Student: The target is the transcriptional regulator MraZ from Chloroflexota: MFFGQYEHNIDAKGRLTIPVSFREQAPDGIYLTEGFDSNLIAYPKQHFEQIANNISELSITDPETRALRRLIFSNAAMLTYDTAGRILIPAFLRATGQINDTCMIIGVGDSFEIWSADLWSLEAKSHNDPQKNSNRWAAINISARGN
The starting design is a 77-residue minibinder: SFREAAEELVEELIRRAEDPSVPEEEKEKIRRVAEEAGEYFFPEEFRAAARRIERGESFSDDPEVELLRRLLEVLNQ

This is the structural model for those sequences.
């Protein structure tokens, strides 16, 4: 399980230190992909490869299978740690996540996220919005009436 | 956006699983794709919708939860 918030700077080459506790949870590396919030999501290598195996069992002649594969895999990169515990984030993912300086590394349970510090600051403000949170939490937990 | 693309894919998978012109064997494969997509893109929403069905509870107006309710209906018949 991935917990907590960590702040690290990405260097000029695109290298970002991953916290030791997170590297211990994903010792063989990660798959880094686009997230829903202009952020990046990192999955443990073994976790992502199980997902990929399940999808590989589907017929590639099916247009829906090809669409799913493109959506998941074309935006993903397999990354391993260097001797200093850093990953090299590819330029296309740095662009997607708007990563160019200070990053926040956020544990979210079975995975972790990488955010630009500026975008994380905006996300922290938005999670206090009662209207947005009320609708989303009602959908996840309990609703008085459904559709 | 990336979220909108994920939602559109799940919706299309549901429509295909409901299409009477699709053979049942192929619908079963489409349901497997749809389940994987729902778990990958919307894991918390998917689990929450499943728990609500188990409890017989009403669903929210939230379009994403309604999408996942439709997904669960397709998966369970």
């Amino acid at each position: 399980m991935f917990f907590g918030q960590y702040e690290h700077n990405i260097d000029a080459k695109g290298r970002l230190t991953i916290p030791v506790s997170f590297r211990e949870q994903a010792p063989d590396g990660i798959y880094l992909t686009e997230g829903f919030d202009s952020n990046l999501i990192a999955y443990p290598k073994q976790h992502f490869e199980q997902i990929a195996n399940n999808i590989s069992e589907l017929s590639i002649t099916d247009p829906e299978t090809r669409a799913l594969r493109r959506l998941i895999f074309s935006n993903a990169a397999m990354l391993t740690y260097d001797t200093a515990g850093r990953i090299l984030i590819p330029a296309f993912l740095r662009a997607t996540g708007q990563i160019n300086d200070t990053c926040m590394i956020i544990g979210v349970g079975d995975s972790f996220e990488i955010w630009s510090a500026d975008l994380w600051s905006l996300e922290a403000k938005s999670h206090n919005d009662p209207q947005k949170n009320s609708n989303r939490w009602a959908a996840i937990n309990i609703s008085a009436r459904g559709n | 956006s990336f979220r909108e693309a994920a939602e559109e894919l799940v919706e299309e998978l549901i429509r295909r699983a409901e299409d009477p012109s699709v053979p049942e064997e192929e619908k079963e494969k489409i349901r497997r794709v749809a389940e994987e997509a729902g778990e990958y893109f919307f894991p918390e929403e998917f689990r929450a919708a499943a728990r609500r069905i188990e409890r017989g509870e009403s669903f929210s107006d939230d379009p994403e939860v309604e999408l996942l309710r439709r997904l669960l209906e397709v998966l369970n018949q």
How does it sit?

Tutor: Mainly through its first two helices. Binder Phe2, Arg3, Ala6, Phe41 and Phe42 surround target Phe36, while binder Tyr40 nestles among target Tyr43, Phe48, Ile51 and Ile72. Binder Leu9 lies against target Ala67 and Leu68, near an acidic edge formed by the target's Asp62 and Glu64. All structures and binding effects here come from computation, not measurement. Each mutant is compared with the template, the best design so far.

Student: What happens with Tyr40Val, Phe41Trp, Arg52Tyr and Ser60Leu together?

Tutor: Predicted binding is far weaker, and no reliable placement emerges. Tyr40 had filled its hydrophobic pocket, and Phe41 had touched target Phe36, Leu68 and Leu71. Shrinking one while enlarging the other may spoil the fit, but Arg52 and Ser60, by target Ser143 and Ala139, could also matter.

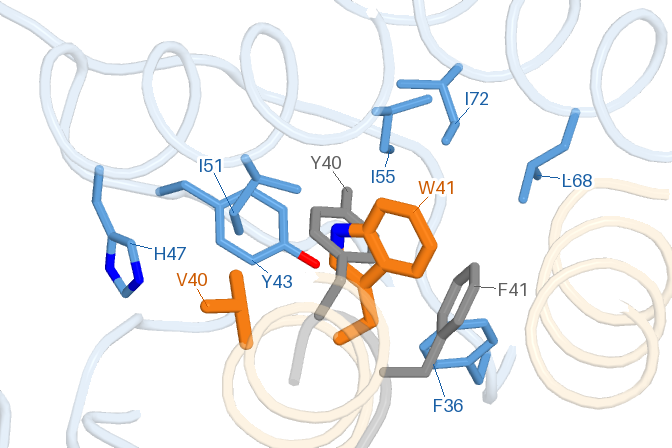
Phe41Trp and Tyr40Val near target Phe36, Tyr43, Ile51 and Ile72, with old side chains gray, new ones orange and target residues blue. Here and below, any dashes link polar atoms that lie close in one sampled model; the discussion ignores those that don't recur across predictions.

Student: And Glu36Ile, in the second helix?

Tutor: That is predicted to be helpful. The glutamate met only target Asn54; isoleucine keeps that contact and adds Ile55 and Leu58. A nonpolar side chain probably suits those greasy neighbours better than a charge. Ile36 enters the template.

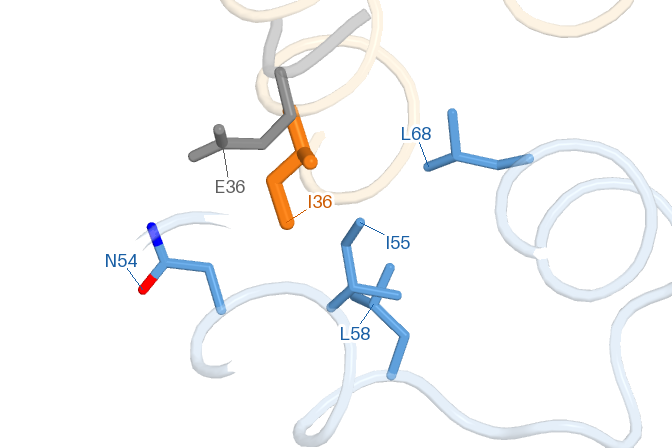
Glu36Ile beside target Asn54, Ile55 and Leu58.

Student: What about Glu26Arg?

Tutor: It is predicted to be harmless, with no real gain. Glu26 has no lasting contact in this template, whereas arginine forms salt bridges with target Asp62 and Glu64. Binder Leu9 and Glu12 meanwhile lose touch with that Glu64, so gains and losses may cancel. The template stays.

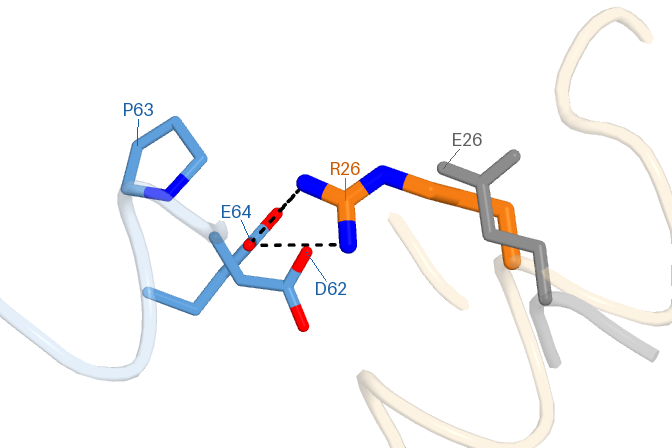
Glu26Arg beside target Asp62, Pro63 and Glu64.

Student: How does Leu9Thr fare, in the first helix?

Tutor: Predicted binding weakens. Leucine spanned target Glu64, Ala67, Leu68 and Leu71; threonine reaches only Leu68, and the binder shifts. It seems too short and polar to cover that surface, so Leu9 remains.

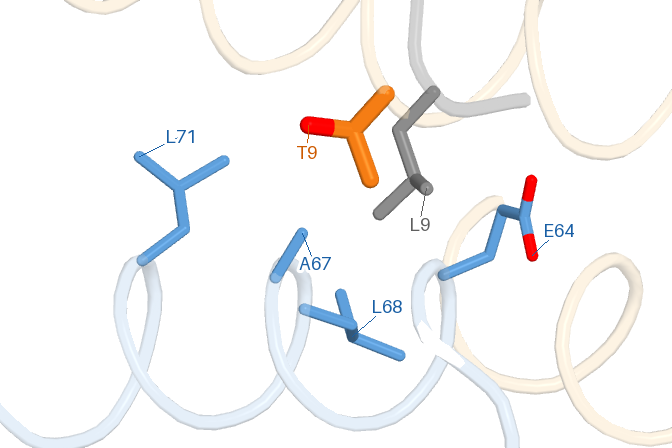
Leu9Thr with target Glu64, Ala67, Leu68 and Leu71.

Student: Suppose the binder takes Glu12Arg, Lys29Arg, Val33Ala and Glu64Leu.

Tutor: Predicted binding is stronger, and all four carry forward. Arg12 replaces a like-charge encounter with target Glu64 by a salt bridge, a plausible benefit, though no mutation is isolated. Arg29 newly grazes target Leu58 and Ser59, Ala33 keeps valine's contact with Leu58, and binder position 64 still has no lasting contact. The binder also shifts, and its Phe41 leaves target Leu68.

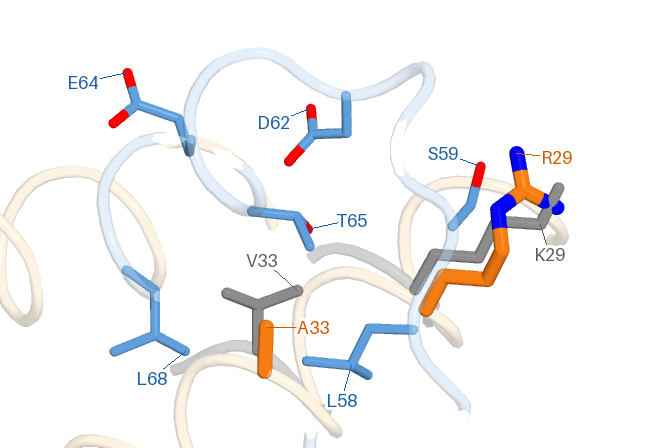
Val33Ala and Lys29Arg near target Leu58, Ser59, Asp62 and Leu68.

Student: Next, Phe2Val, Arg29Leu, Tyr40Leu and Phe41Trp?

Tutor: The set is predicted to be very harmful, leaving the binder's position uncertain. Phe2 had rested against target Glu34, Phe36 and Leu71, and Phe41 against Phe36, Leu71 and Ile72. Resizing both and removing Tyr40's ring may disrupt the hydrophobic centre, though the blame cannot be divided.

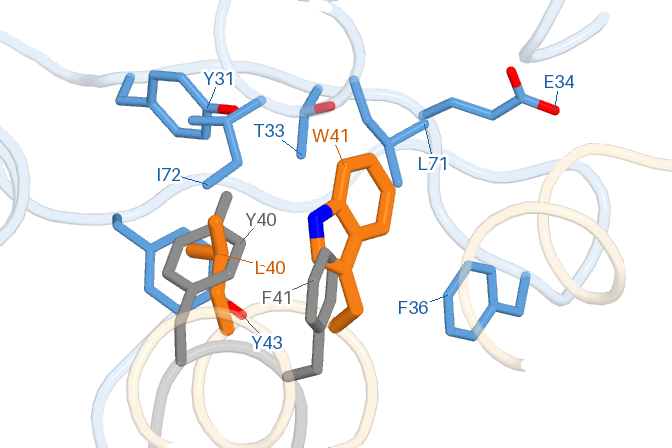
Tyr40Leu and Phe41Trp near target Phe36, Tyr43, Leu71 and Ile72.

Student: What does Phe41Ile do alone?

Tutor: It makes predicted binding much weaker. Isoleucine keeps target Phe36 but loses Leu71 and Ile72; the binder moves, and its Ala6 comes away from Phe36. Being hydrophobic is apparently insufficient here without the ring's reach and flat shape. Phe41 stays.

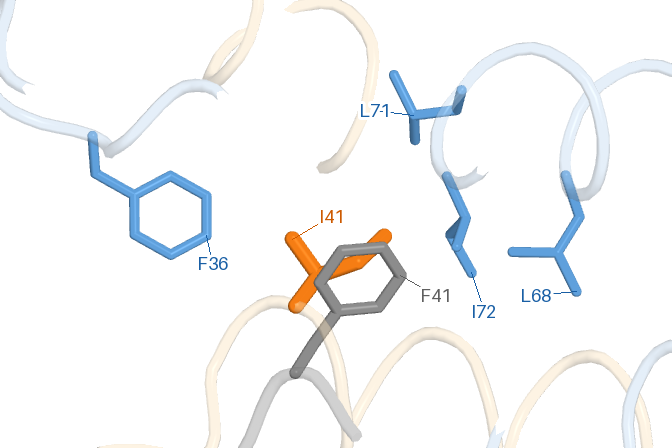
Phe41Ile with target Phe36, Leu68, Leu71 and Ile72.

Student: And Arg3Ala with Ala6Leu?

Tutor: The pair is predicted to be strongly harmful. Both originals touched target Phe36. Ala3 still does, but Leu6 meets Leu71 instead. The binder settles differently, making some new contacts but losing Arg12's salt bridge and the contacts of Leu9 with target Glu64 and Arg32 with target Leu58. Leucine may be too bulky there, although Arg3's loss could contribute.

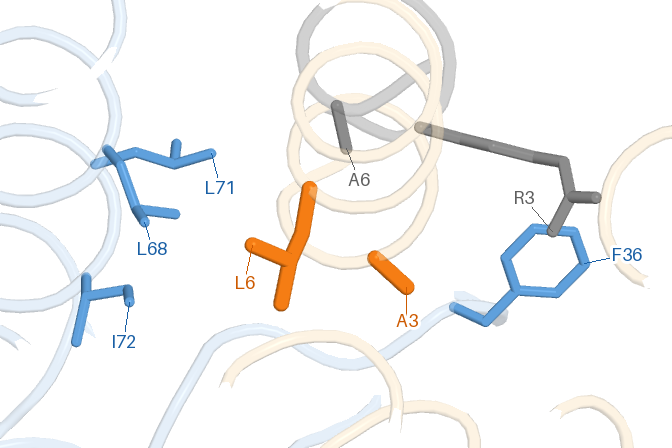
Ala6Leu and Arg3Ala near target Phe36 and Leu71.

Student: How about Arg3Trp, Arg16Tyr, Tyr40Trp and Phe41Leu?

Tutor: Predicted binding drops sharply, with no dependable docking. Tyrosine cannot reproduce Arg16's salt bridge to target Asp62, tryptophan may overfill Tyr40's pocket, and Leu41 lacks the ring that lay against target Phe36. These are guesses without a trustworthy structure.

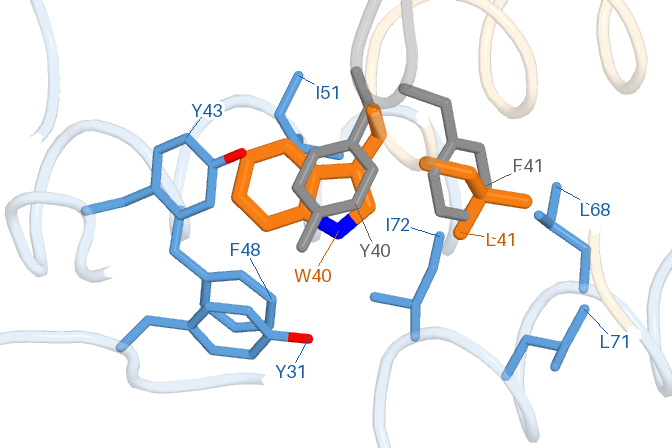
Tyr40Trp and Phe41Leu near target Tyr43, Phe48, Ile51, Leu71 and Ile72.

Student: What comes of Ile36Leu?

Tutor: Predicted binding is about the same. Leucine touches target Asn54, Ile55 and Leu58 just as isoleucine does, suggesting that hydrophobic bulk matters more here than branching. The template keeps Ile36.

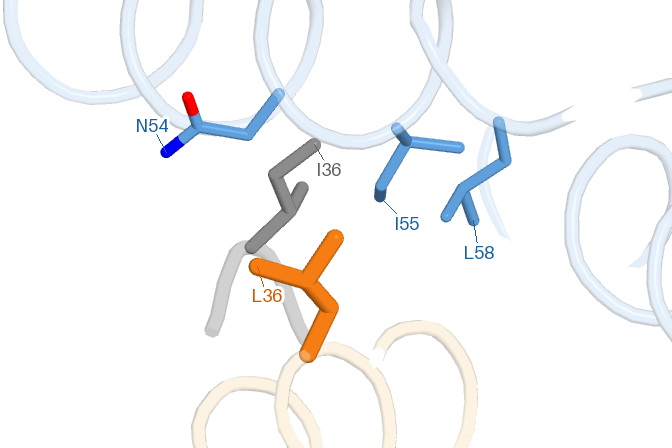
Ile36Leu beside target Asn54, Ile55 and Leu58.

Student: And Ala5Ile with Phe42Arg?

Tutor: Together they are predicted to be very harmful, and the binder finds no convincing position. Ala5 only brushed target Leu71, while Phe42, in the loop after the second helix, leaned on target Phe36. Trading that ring for a charge could be costly, but so could crowding from Ile5.

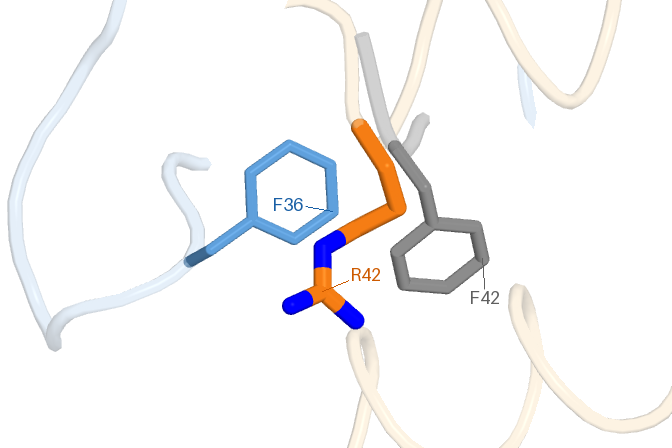
Phe42Arg beside target Phe36.

Student: Consider Arg3Ile, Leu9Lys, Arg16Asn and Ile36Glu.

Tutor: Again predicted binding is far weaker, with the complex poorly defined. Charges replace the nonpolar side chains that covered target Ala67 and Leu68, and Ile55 and Leu58, while Arg16's salt bridge is given up. Ile36Glu undoes an earlier predicted gain, but its share here is unknown.

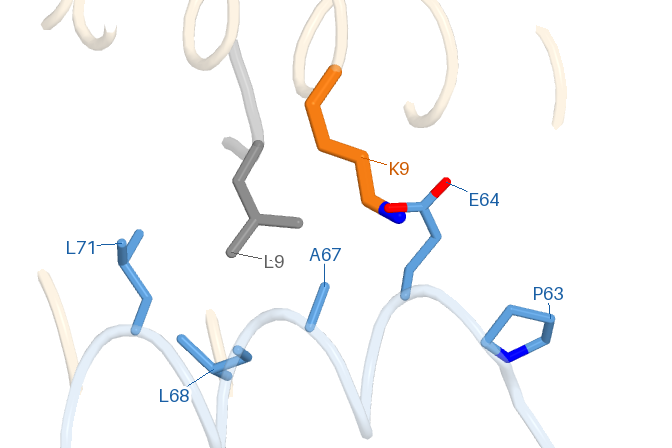
Leu9Lys, with the mutant overlaid on the template's pose, near target Glu64, Ala67, Leu68 and Leu71.

Student: What of Tyr40Phe and Phe42Leu?

Tutor: They are predicted to be markedly harmful. Phe40 keeps tyrosine's pocket partners, but Leu42 loses target Phe36. The binder shifts, bringing its Arg3 near the like charge of target Arg136, though Arg32 gains a salt bridge with target Glu57. The lost ring contact is a plausible cause, yet tyrosine's missing hydroxyl cannot be excluded.

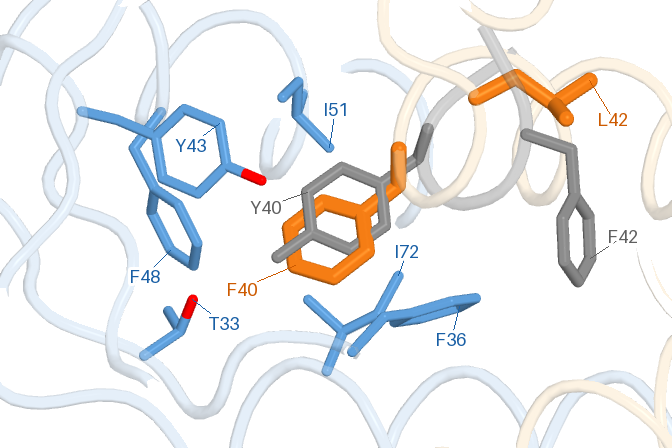
Tyr40Phe and Phe42Leu with target Phe36, Tyr43, Phe48, Ile51 and Ile72.

Student: And Arg32Pro with Ala37Val?

Tutor: Predicted binding is weaker. Position 32 still touches target Leu58, and position 37 target Leu68, which binder Ile36 now reaches too. However, Ala33 leaves Leu58 and Arg12 loses its salt bridge. Proline may distort the helix, or valine may crowd the interface. Neither is kept.

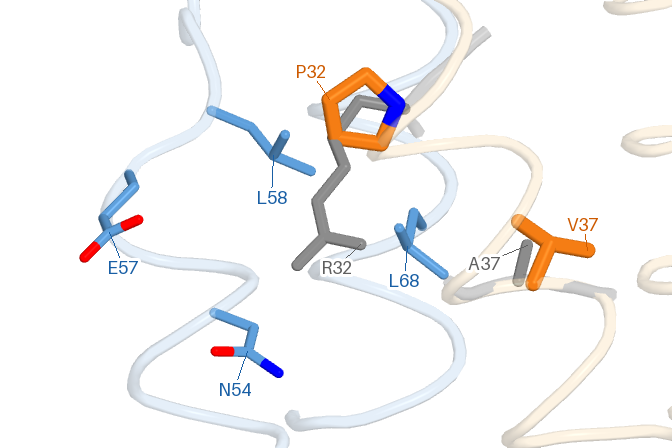
Arg32Pro and Ala37Val near target Asn54, Glu57, Leu58 and Leu68.

Student: What happens with Arg3Asp, Leu9Arg, Tyr40Val and Phe41Ile?

Tutor: These are predicted to be severely harmful, and no credible arrangement appears. Phe41Ile was already costly alone. In addition, valine probably underfills Tyr40's pocket, and Asp3 and Arg9 would bring charges to target Phe36 and Leu68 in place of Arg3's long chain and Leu9's nonpolar one.

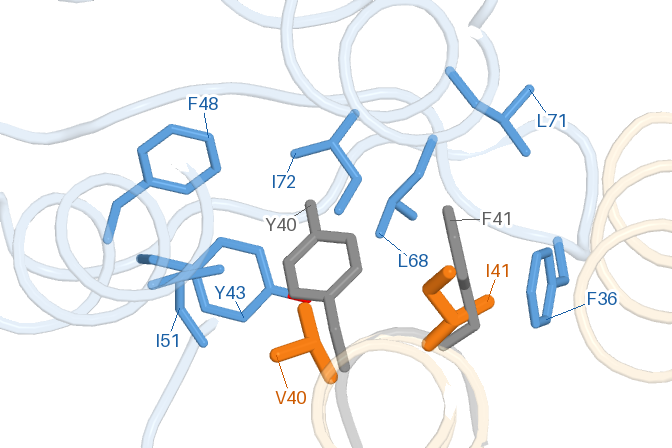
Tyr40Val and Phe41Ile, with the mutant overlaid on the template's pose, near target Phe36, Tyr43, Phe48 and Ile72.

Student: And Glu26Arg combined with Ile30Leu?

Tutor: The pair is predicted to be helpful, and both are kept. Glu26 sat near the like charge of target Asp62; Arg26 forms salt bridges with Asp62 and Glu64. Leu30 reaches that Glu64, where isoleucine had no lasting contact. Binder Arg29 takes over from Arg16 at Asp62, while Arg12 and Leu9 let go of Glu64. Glu26Arg alone made little difference on an earlier template, so the gain may depend on Leu30 or on the intervening mutations.

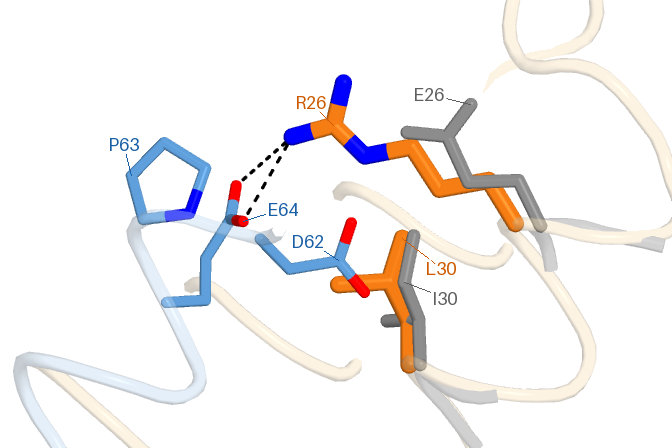
Glu26Arg and Ile30Leu beside target Asp62, Pro63 and Glu64.

Student: Which design is best overall?

Tutor: That last mutant, whose predicted binding is far stronger than the starting design's: SFREAAEELVERLIRRAEDPSVPEERKERLRRAAEIAGEYFFPEEFRAAARRIERGESFSDDPLVELLRRLLEVLNQ
It carries Glu12Arg, Glu26Arg, Lys29Arg, Ile30Leu, Val33Ala, Glu36Ile and Glu64Leu, and its interface is modelled with confidence.

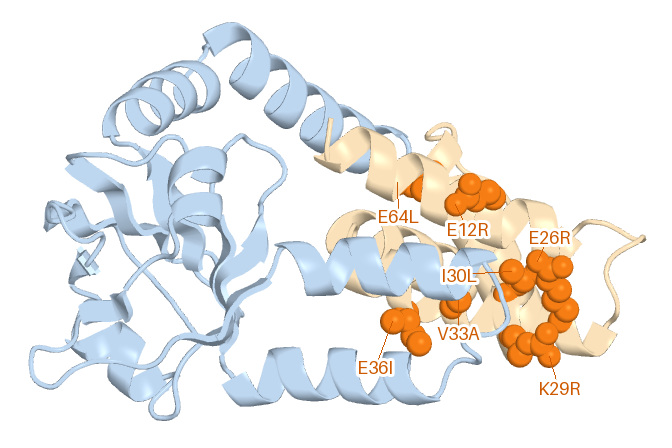
The whole final complex, with the target pale blue, the binder pale orange and side chains that differ from the start as orange spheres.

Student: So what does this target want from a binder?

Tutor: The predictions favor an aromatic centre: binder Phe2, Phe41 and Phe42 around target Phe36, and Tyr40 in the pocket of target Tyr43, Phe48, Ile51 and Ile72. The evidence is clearest for Phe41, since the others changed only in groups. Beside that centre, they favor leucine at binder position 9, over target Ala67 and Leu68, and isoleucine or leucine at 36, against target Ile55 and Leu58. At the target's acidic Asp62 and Glu64, the favored combination has binder arginines at 16, 26 and 29 with Leu30 alongside, though an added salt bridge alone does not guarantee a predicted gain.

They disfavor losing the ring at binder position 41, a short polar residue at 9 and glutamate at 36. More tentatively, they argue against resizing the other aromatics, enlarging Ala6 or Ala37, and putting proline in the second helix.